Side-chain substitutions in a minibinder against a winged helix-turn-helix protein

The target, a winged helix-turn-helix domain-containing protein from Gammaproteobacteria, had the sequence: MLDTAAIQHVCFTGDVLRLNPCNNQIDYNGHRCQIKTMPCRLMYLLLQNAGRIISRKTLYKEIWGYDFDPGTKIIEVQVHYLRGLLLALQAALEIRTYRGRGICLQDRINPAAGSAECVGNTDVMR

The starting design, a 76-residue minibinder, had the sequence: GVRHMEVDSLEEAERIVERLKKLGKALVENPYPDLPDILRYVKIEPSDDIEVEVYVFRGSETGKIYVEVEWWRKNQ

The two are predicted to dock like this:
Amino acid sequence: MLDTAAIQHVCFTGDVLRLNPCNNQIDYNGHRCQIKTMPCRLMYLLLQNAGRIISRKTLYKEIWGYDFDPGTKIIEVQVHYLRGLLLALQAALEIRTYRGRGICLQDRINPAAGSAECVGNTDVMR
Amino acid sequence: GVRHMEVDSLEEAERIVERLKKLGKALVENPYPDLPDILRYVKIEPSDDIEVEVYVFRGSETGKIYVEVEWWRKNQ
């Protein structure tokens, strides 16, 4: 469900990152940019689950509709793009890979304080 | 938008790529040199405001070849 009521955002260290999925725009502290469609879908899902690990299986299902993990690098392409975007925006957020579990959008400066409960593992299994 | 498809061979994937390159100016330099296993990358600009990207991947879990076509309007 993609409209202005579905704008996703996360606040960290007093900063706000916002994603408008209706027009594929991201805004960080007034720095606005247009992003590609597939990275936007990935970022939307990561923001909805900020601080929680999302498995590769869930990513393939939610973004590409696969009922299985084919083992392609398409997820890594999207993650690579988003990491470059976050660096360019100087956002204090990171997309961290947890081997064998998935990926998580979390606060780079204080991941333990904000993400200790994000390993709330069972919600990623949904 | 996105379209993804499983193809029977790398040769079939190459035929799809060559057909798509006819849509406009094509650039083949891979912008993701740190990501191994992208077998083919092409960026196509059918117009000044539309970008199409084509990826060819091998699925390590399936051994199969996949073609992923993504497109978007650069200035909304």
């Amino acid at each position: 469900m993609l409209d202005t009521a579905a704008i996703q955002h996360v606040c960290f260290t007093g900063d706000v990152l916002r994603l408008n999925p209706c027009n594929n725009q991201i805004d960080y502290n007034g720095h606005r940019c247009q992003i590609k469609t597939m990275p936007c879908r990935l970022m939307y899902l990561l923001l909805q689950n900020a601080g929680r690990i999302i498995s590769r299986k869930t990513l393939y299902k939610e973004i590409w509709g696969y009922d299985f993990d084919p083992g392609t690098k398409i997820i890594e392409v999207q993650v690579h793009y988003l990491r470059g975007l976050l660096l360019a925006l100087q956002a204090a957020l990171e997309i961290r890979t947890y081997r064998g579990r998935g990926i998580c959008l979390q606060d780079r400066i204080n991941p333990a304080a904000g993400s200790a409960e994000c390993v709330g593992n069972t919600d990623v299994m949904r | 938008g996105v379209r993804h498809m499983e193809v029977d061979s790398l040769e079939e994937a190459e035929r799809i790529v060559e057909r798509l390159k006819k849509l406009g100016k094509a650039l083949v330099e891979n912008p993701y040199p740190d990501l191994p296993d992208i077998l083919r990358y092409v960026k196509i600009e059918p117009s000044d405001d539309i970008e199409v990207e084509v990826y060819v991947f091998r699925g390590s879990e399936t051994g199969k070849i996949y073609v992923e076509v993504e497109w978007w309007r650069k200035n909304q």

The site on the target centered on a loop running from Y66 to K73, flanked by helical W64 and I74 to H80, with a second patch around K36 and M38. The binder met it with strands and loops. All structures and binding effects described here came from computation, not experiment. Each variant was made from the running best and compared with it, and only improvements were carried forward.

1. F57M and E61N changed a strand residue lying against target T72, K73, I74 and V77, and a loop residue touching target P70 and G71. Introducing the pair was predicted to raise binding, and this variant became the running best. Binder M57 kept only T72 and I74, while N61 added a hydrogen bond to the target D69 backbone. Removing a negative charge near that aspartate may have helped, although neither substitution was tested alone.

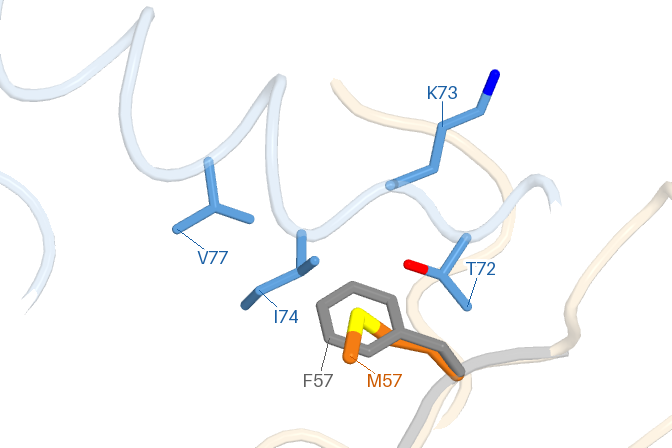
F57M beside target T72, K73, I74 and V77, with the old side chain gray, the new one orange and target residues blue. In every panel, a dashed line is a polar contact in that particular model; only those that persist from model to model count as bonds in the text.

2. E70A and W72R altered one strand, where the glutamate touched target M38 and hydrogen-bonded to Q78, and the tryptophan rested on target K36. The modeled complex suggested looser binding. Alanine lost the hydrogen bond and only grazed M38. Arginine still reached K36, but probably suited a lysine less well than an aromatic ring had.

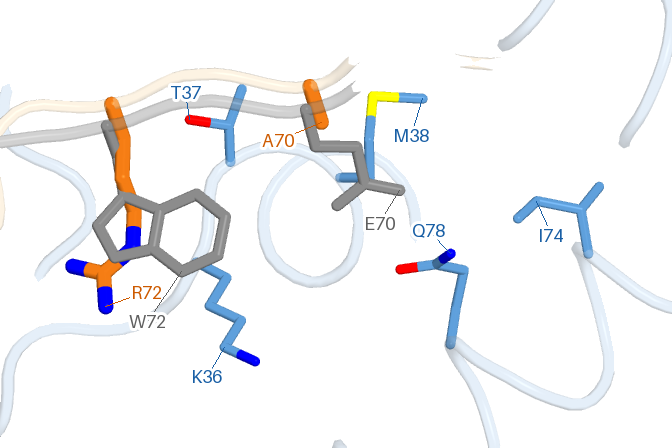
E70A and W72R with target K36, T37, M38, I74 and Q78.

3. G59W and Y66T replaced a strand glycine that skimmed target P70, G71 and T72, and a strand tyrosine lying on target P70 and T72. They were expected to render the binder far less potent. No reliable complex emerged. Tryptophan may have crowded the target loop, or threonine may have left it uncovered.

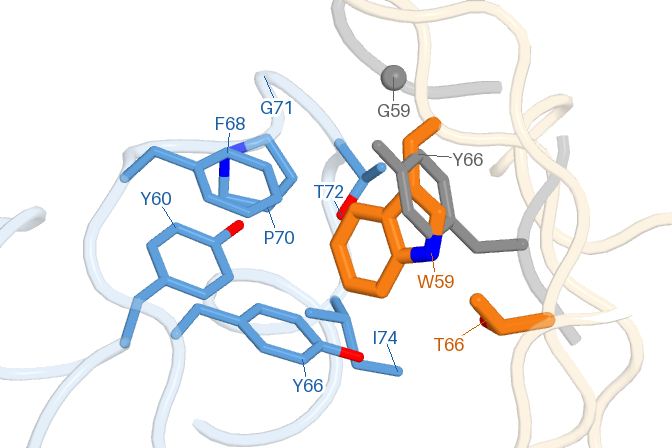
G59W and Y66T near target F68, P70, G71 and T72.

4. P36G and N61D removed a loop proline touching target K73 and the asparagine bonded to the target D69 and P70 backbone. The pair decreased the computed affinity. Glycine made little contact with K73, and the new aspartate sat close to D69, so lost packing and charge repulsion were both plausible causes.

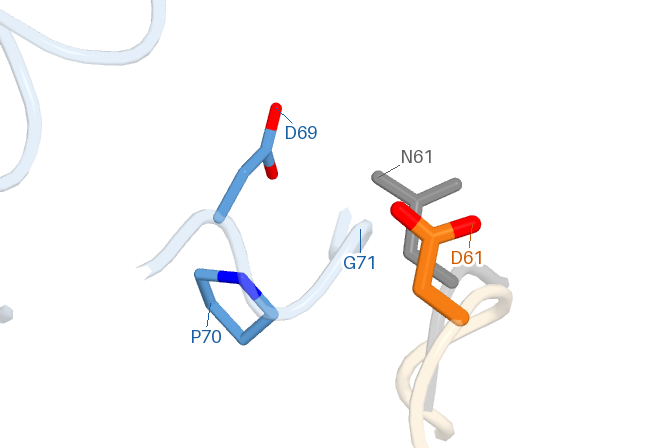
N61D with target D69, P70 and G71.

5. L35W and E53Q changed a loop leucine resting on target E76 and V77, and a strand glutamate salt-bridged to target K36. Introducing them was predicted to raise binding, giving a new running best. Binder W35 extended to K73, and Q53 touched K36 without the bridge. Binder E70 exchanged its bond to target Q78 for bonds to the T37 and M38 backbone, and binder W71 also bonded to T37. Broader coverage of the helix and these new bonds may both have contributed.

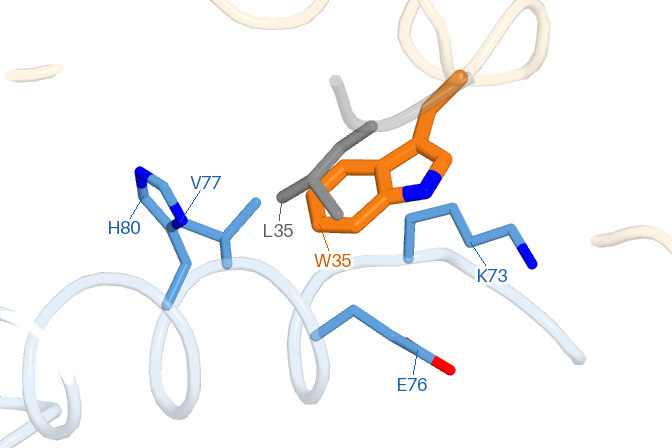
L35W with target K73, E76, V77 and H80.

6. S60L and E68G replaced a loop serine hydrogen-bonded to target P70 and G71, and a strand glutamate that bonded to target W64 and touched I74. The model suggested much looser binding. Leucine kept the bonds between backbones but lost a further one to G71, presumably made by the serine hydroxyl. Glycine made no lasting contact. Either loss could have been responsible.

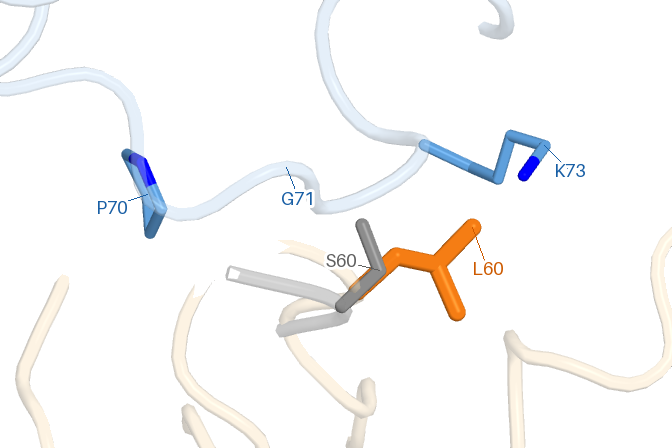
S60L with target P70, G71 and K73.

7. Y32K and K74G changed two loop residues, a tyrosine lying on target V77 and a lysine with no stable target contact. The binder was expected to become less potent. Its K32 lost hold of the target, and G74 only brushed target Q34. Binder I38 moved onto V77, but apparently could not make up for the missing ring.

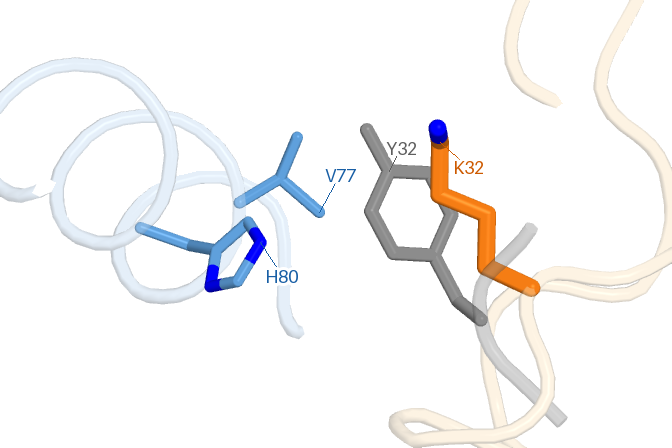
Y32K with target V77 and H80.

8. Y32E and M57I replaced the same tyrosine and the methionine touching target T72 and I74. The computed affinity fell sharply, and the binder had no dependable placement. A carboxylate was probably a poor partner for the nonpolar target V77, and branched isoleucine may have fitted less well than flexible methionine.

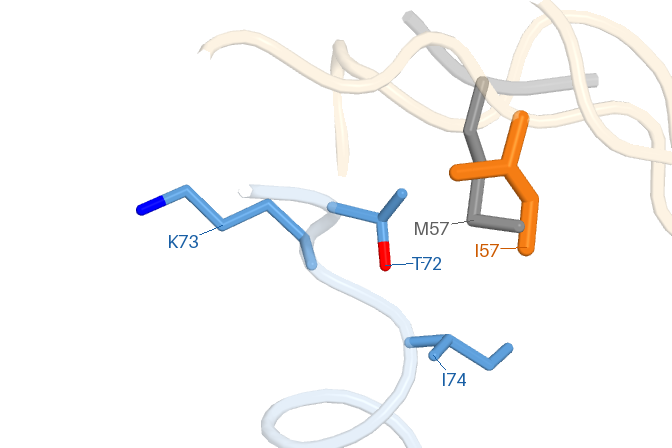
M57I with target T72, K73 and I74.

9. Y32I and N61R again changed the tyrosine on target V77, now with the asparagine beside target D69. Introducing them was predicted to lower binding greatly. Arginine formed a salt bridge with D69, but isoleucine scarcely reached V77, suggesting that a nonpolar side chain was not enough without the ring's reach.

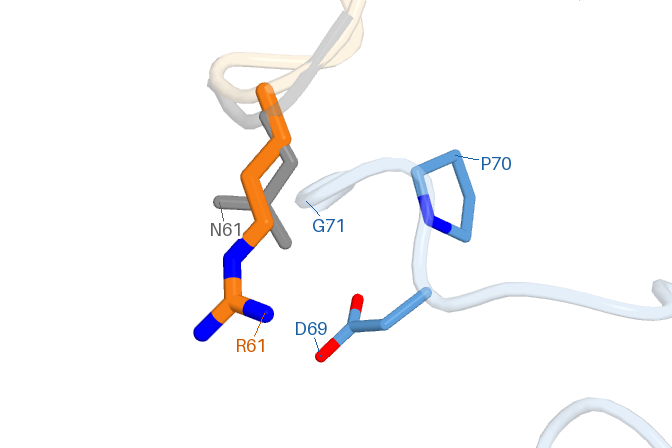
N61R with target D69, P70 and G71.

10. G59L and Q76V replaced the glycine next to target P70, G71 and T72, and a loop glutamine touching target Q34. Modeling suggested much looser binding, with no convincing complex. As in variant 3, a bulky side chain at binder position 59 may have found no room, though the valine could also have contributed.

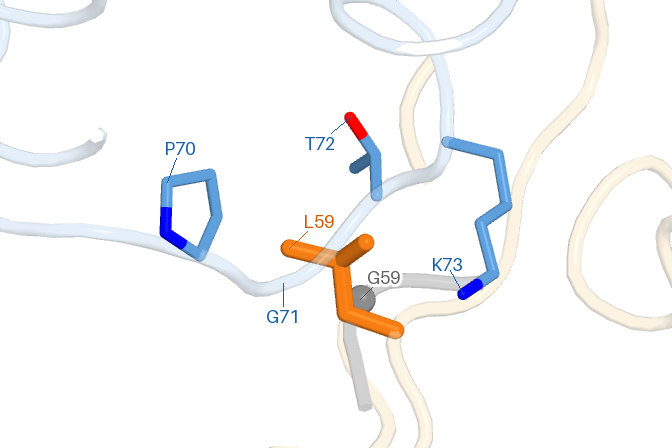
G59L near target P70, G71, T72 and K73, with the variant superimposed on the earlier design's pose.

11. E70L and Q76M changed the glutamate bonded to the target T37 and M38 backbone, and the glutamine on target Q34. They were expected to make the binder far less potent. No trustworthy complex was obtained. Leucine, like alanine earlier, lacked a side chain able to hydrogen-bond, which offered one possible explanation.

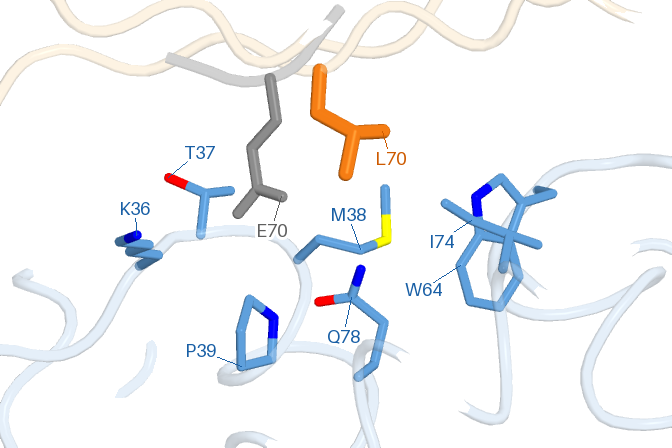
E70L near target K36, T37, M38 and Q78.

12. M57K and S60D replaced the methionine on target T72 and I74, and the serine bonded to target P70 and G71. The predicted affinity decreased greatly, and the binding geometry was uncertain. Both substitutions put charges into closely packed positions, where shedding water was probably costly.

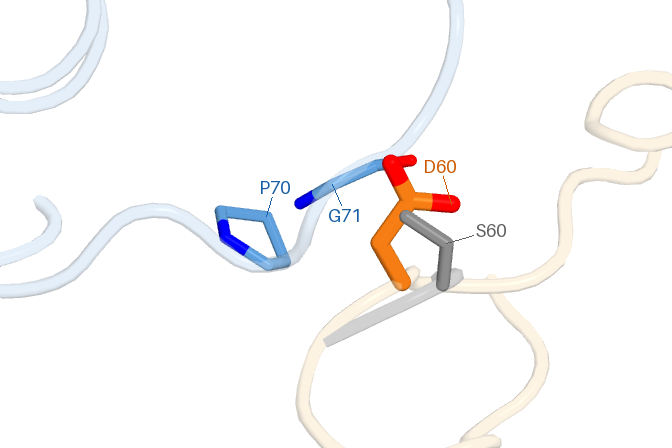
S60D near target P70 and G71, with the variant overlaid on the earlier design's pose.

13. V2P changed a valine near the binder's N-terminus that touched target M38. Introducing it was predicted to raise binding, and it joined the running best. Proline made no persistent contact, and hydrogen bonds to target T37 and W64 disappeared. The contacts did not explain the gain; a stiffer terminus was one possibility.

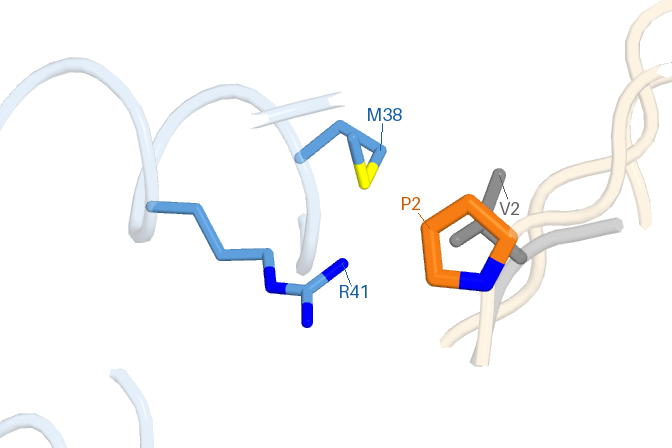
V2P with target M38 and R41.

14. H4F and Y66F changed a strand histidine lying on target W64 and Y66, and the binder tyrosine on target Y66, P70 and T72. The modeled complex suggested essentially unchanged binding, so neither was kept. Binder F4 additionally reached target Y60, P70 and I74, while F66 retained the tyrosine's contacts. The hydroxyl seemed dispensable, and the extra packing brought no net benefit.

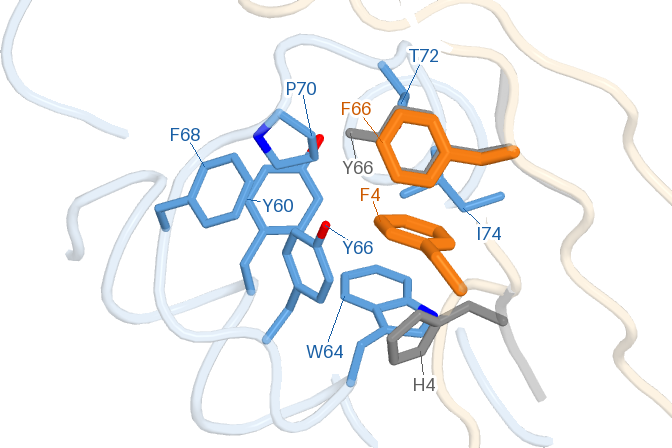
H4F and Y66F with target Y60, W64, Y66, P70, T72 and I74.

15. Q53D and E68Q altered two strand residues, which by then grazed target K36 and rested on target I74, respectively. The binder was expected to lose potency. Its D53 formed a salt bridge with K36 and Q68 bonded to target W64, but binder W71 lost its backbone bond to target T37. The new polar pairs may not have repaid that loss.

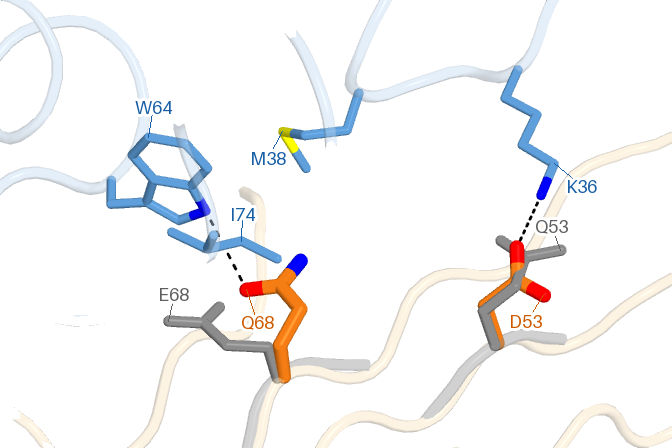
Q53D and E68Q with target K36, M38, W64 and I74, the old binder superimposed on the new pose.

16. I38D replaced a loop isoleucine lying against target K73. It greatly decreased the computed affinity. Aspartate formed a salt bridge with K73, but binder W35 lost target E76 and binder E68 lost target I74. Nonpolar packing along the lysine was evidently worth more than pairing with its charge.

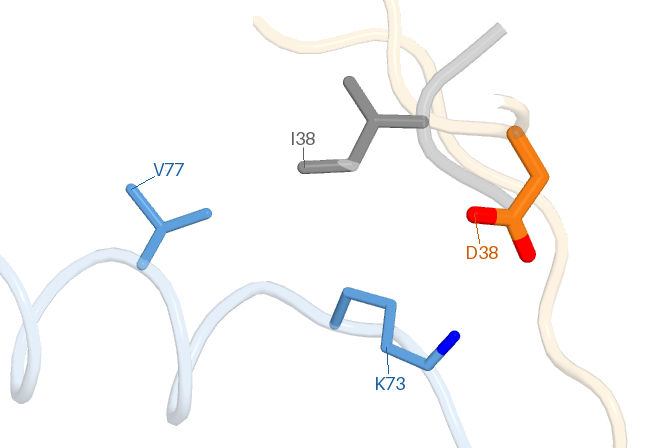
I38D with target K73 and V77.

17. P2K and W71Y changed the proline, which had no regular target contact, and the strand tryptophan whose backbone bonded to target T37. Introducing them was predicted to lower binding greatly. Lysine touched target M38 and bonded to the W64 backbone, whereas tyrosine lost the bond to T37. The strand may have shifted, or the terminus may have loosened.

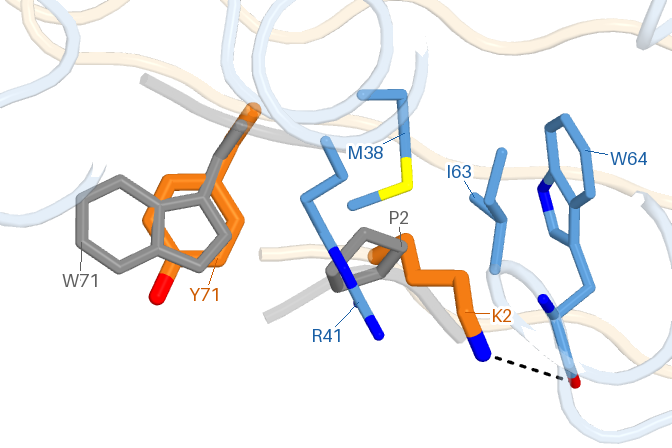
P2K and W71Y with target M38, R41, I63 and W64.

18. D37E and N61R changed a loop aspartate that brushed target K73, and the asparagine beside target D69. The model suggested little change in binding, and the running best stood. Glutamate lay against K73. Arginine formed a salt bridge with D69 but approached the positive target R56, perhaps offsetting the benefit. Its tolerance here pointed to Y32I as the likelier cause of the loss in variant 9.

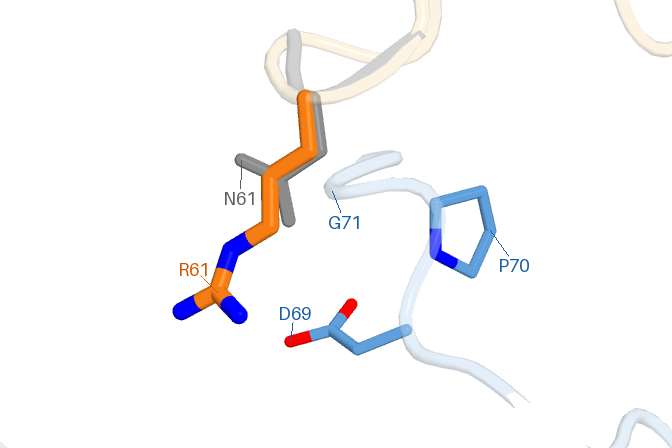
N61R with target D69, P70 and G71.

19. N61K alone replaced the asparagine bonded to the target D69 and P70 backbone. It was expected to leave the binder about equally potent and was not retained. Lysine kept the P70 bond and traded the D69 backbone bond for a salt bridge, apparently an even exchange.

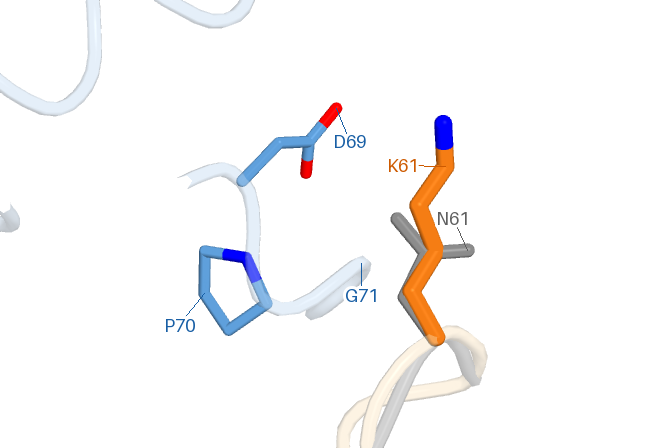
N61K with target D69, P70 and G71.

The best design overall was variant 13, which carried V2P, L35W, E53Q, F57M and E61N. It was predicted to bind far better than the starting design, with a confidently modeled interface, and had the sequence: GPRHMEVDSLEEAERIVERLKKLGKALVENPYPDWPDILRYVKIEPSDDIEVQVYVMRGSNTGKIYVEVEWWRKNQ

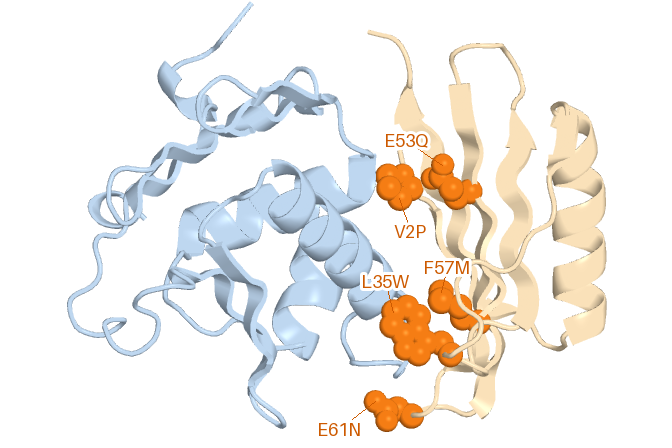
The final complex, with the target pale blue, the binder pale orange and side chains that differ from the start as orange spheres.

Because most substitutions came in pairs, many of the preferences remained inferences. Along the target loop from D69 to T72, the predictions favored a close fit, with glycine at binder position 59, serine at 60, an aromatic ring at 66, and asparagine or a basic residue at 61. Over target K73 to V77, they favored broad packing by binder Y32, W35, I38 and M57, with E68 against target I74. At the target patch from Q34 to M38, they favored keeping binder E70, W71 and W72, including the backbone bond to T37. Binder position 4 accepted histidine or phenylalanine against target W64, and proline was preferred at position 2. The predictions argued against bulk at binder position 59, acids at 38 and 61, and removal of the ring at 32. No variant that added a salt bridge improved the predicted binding.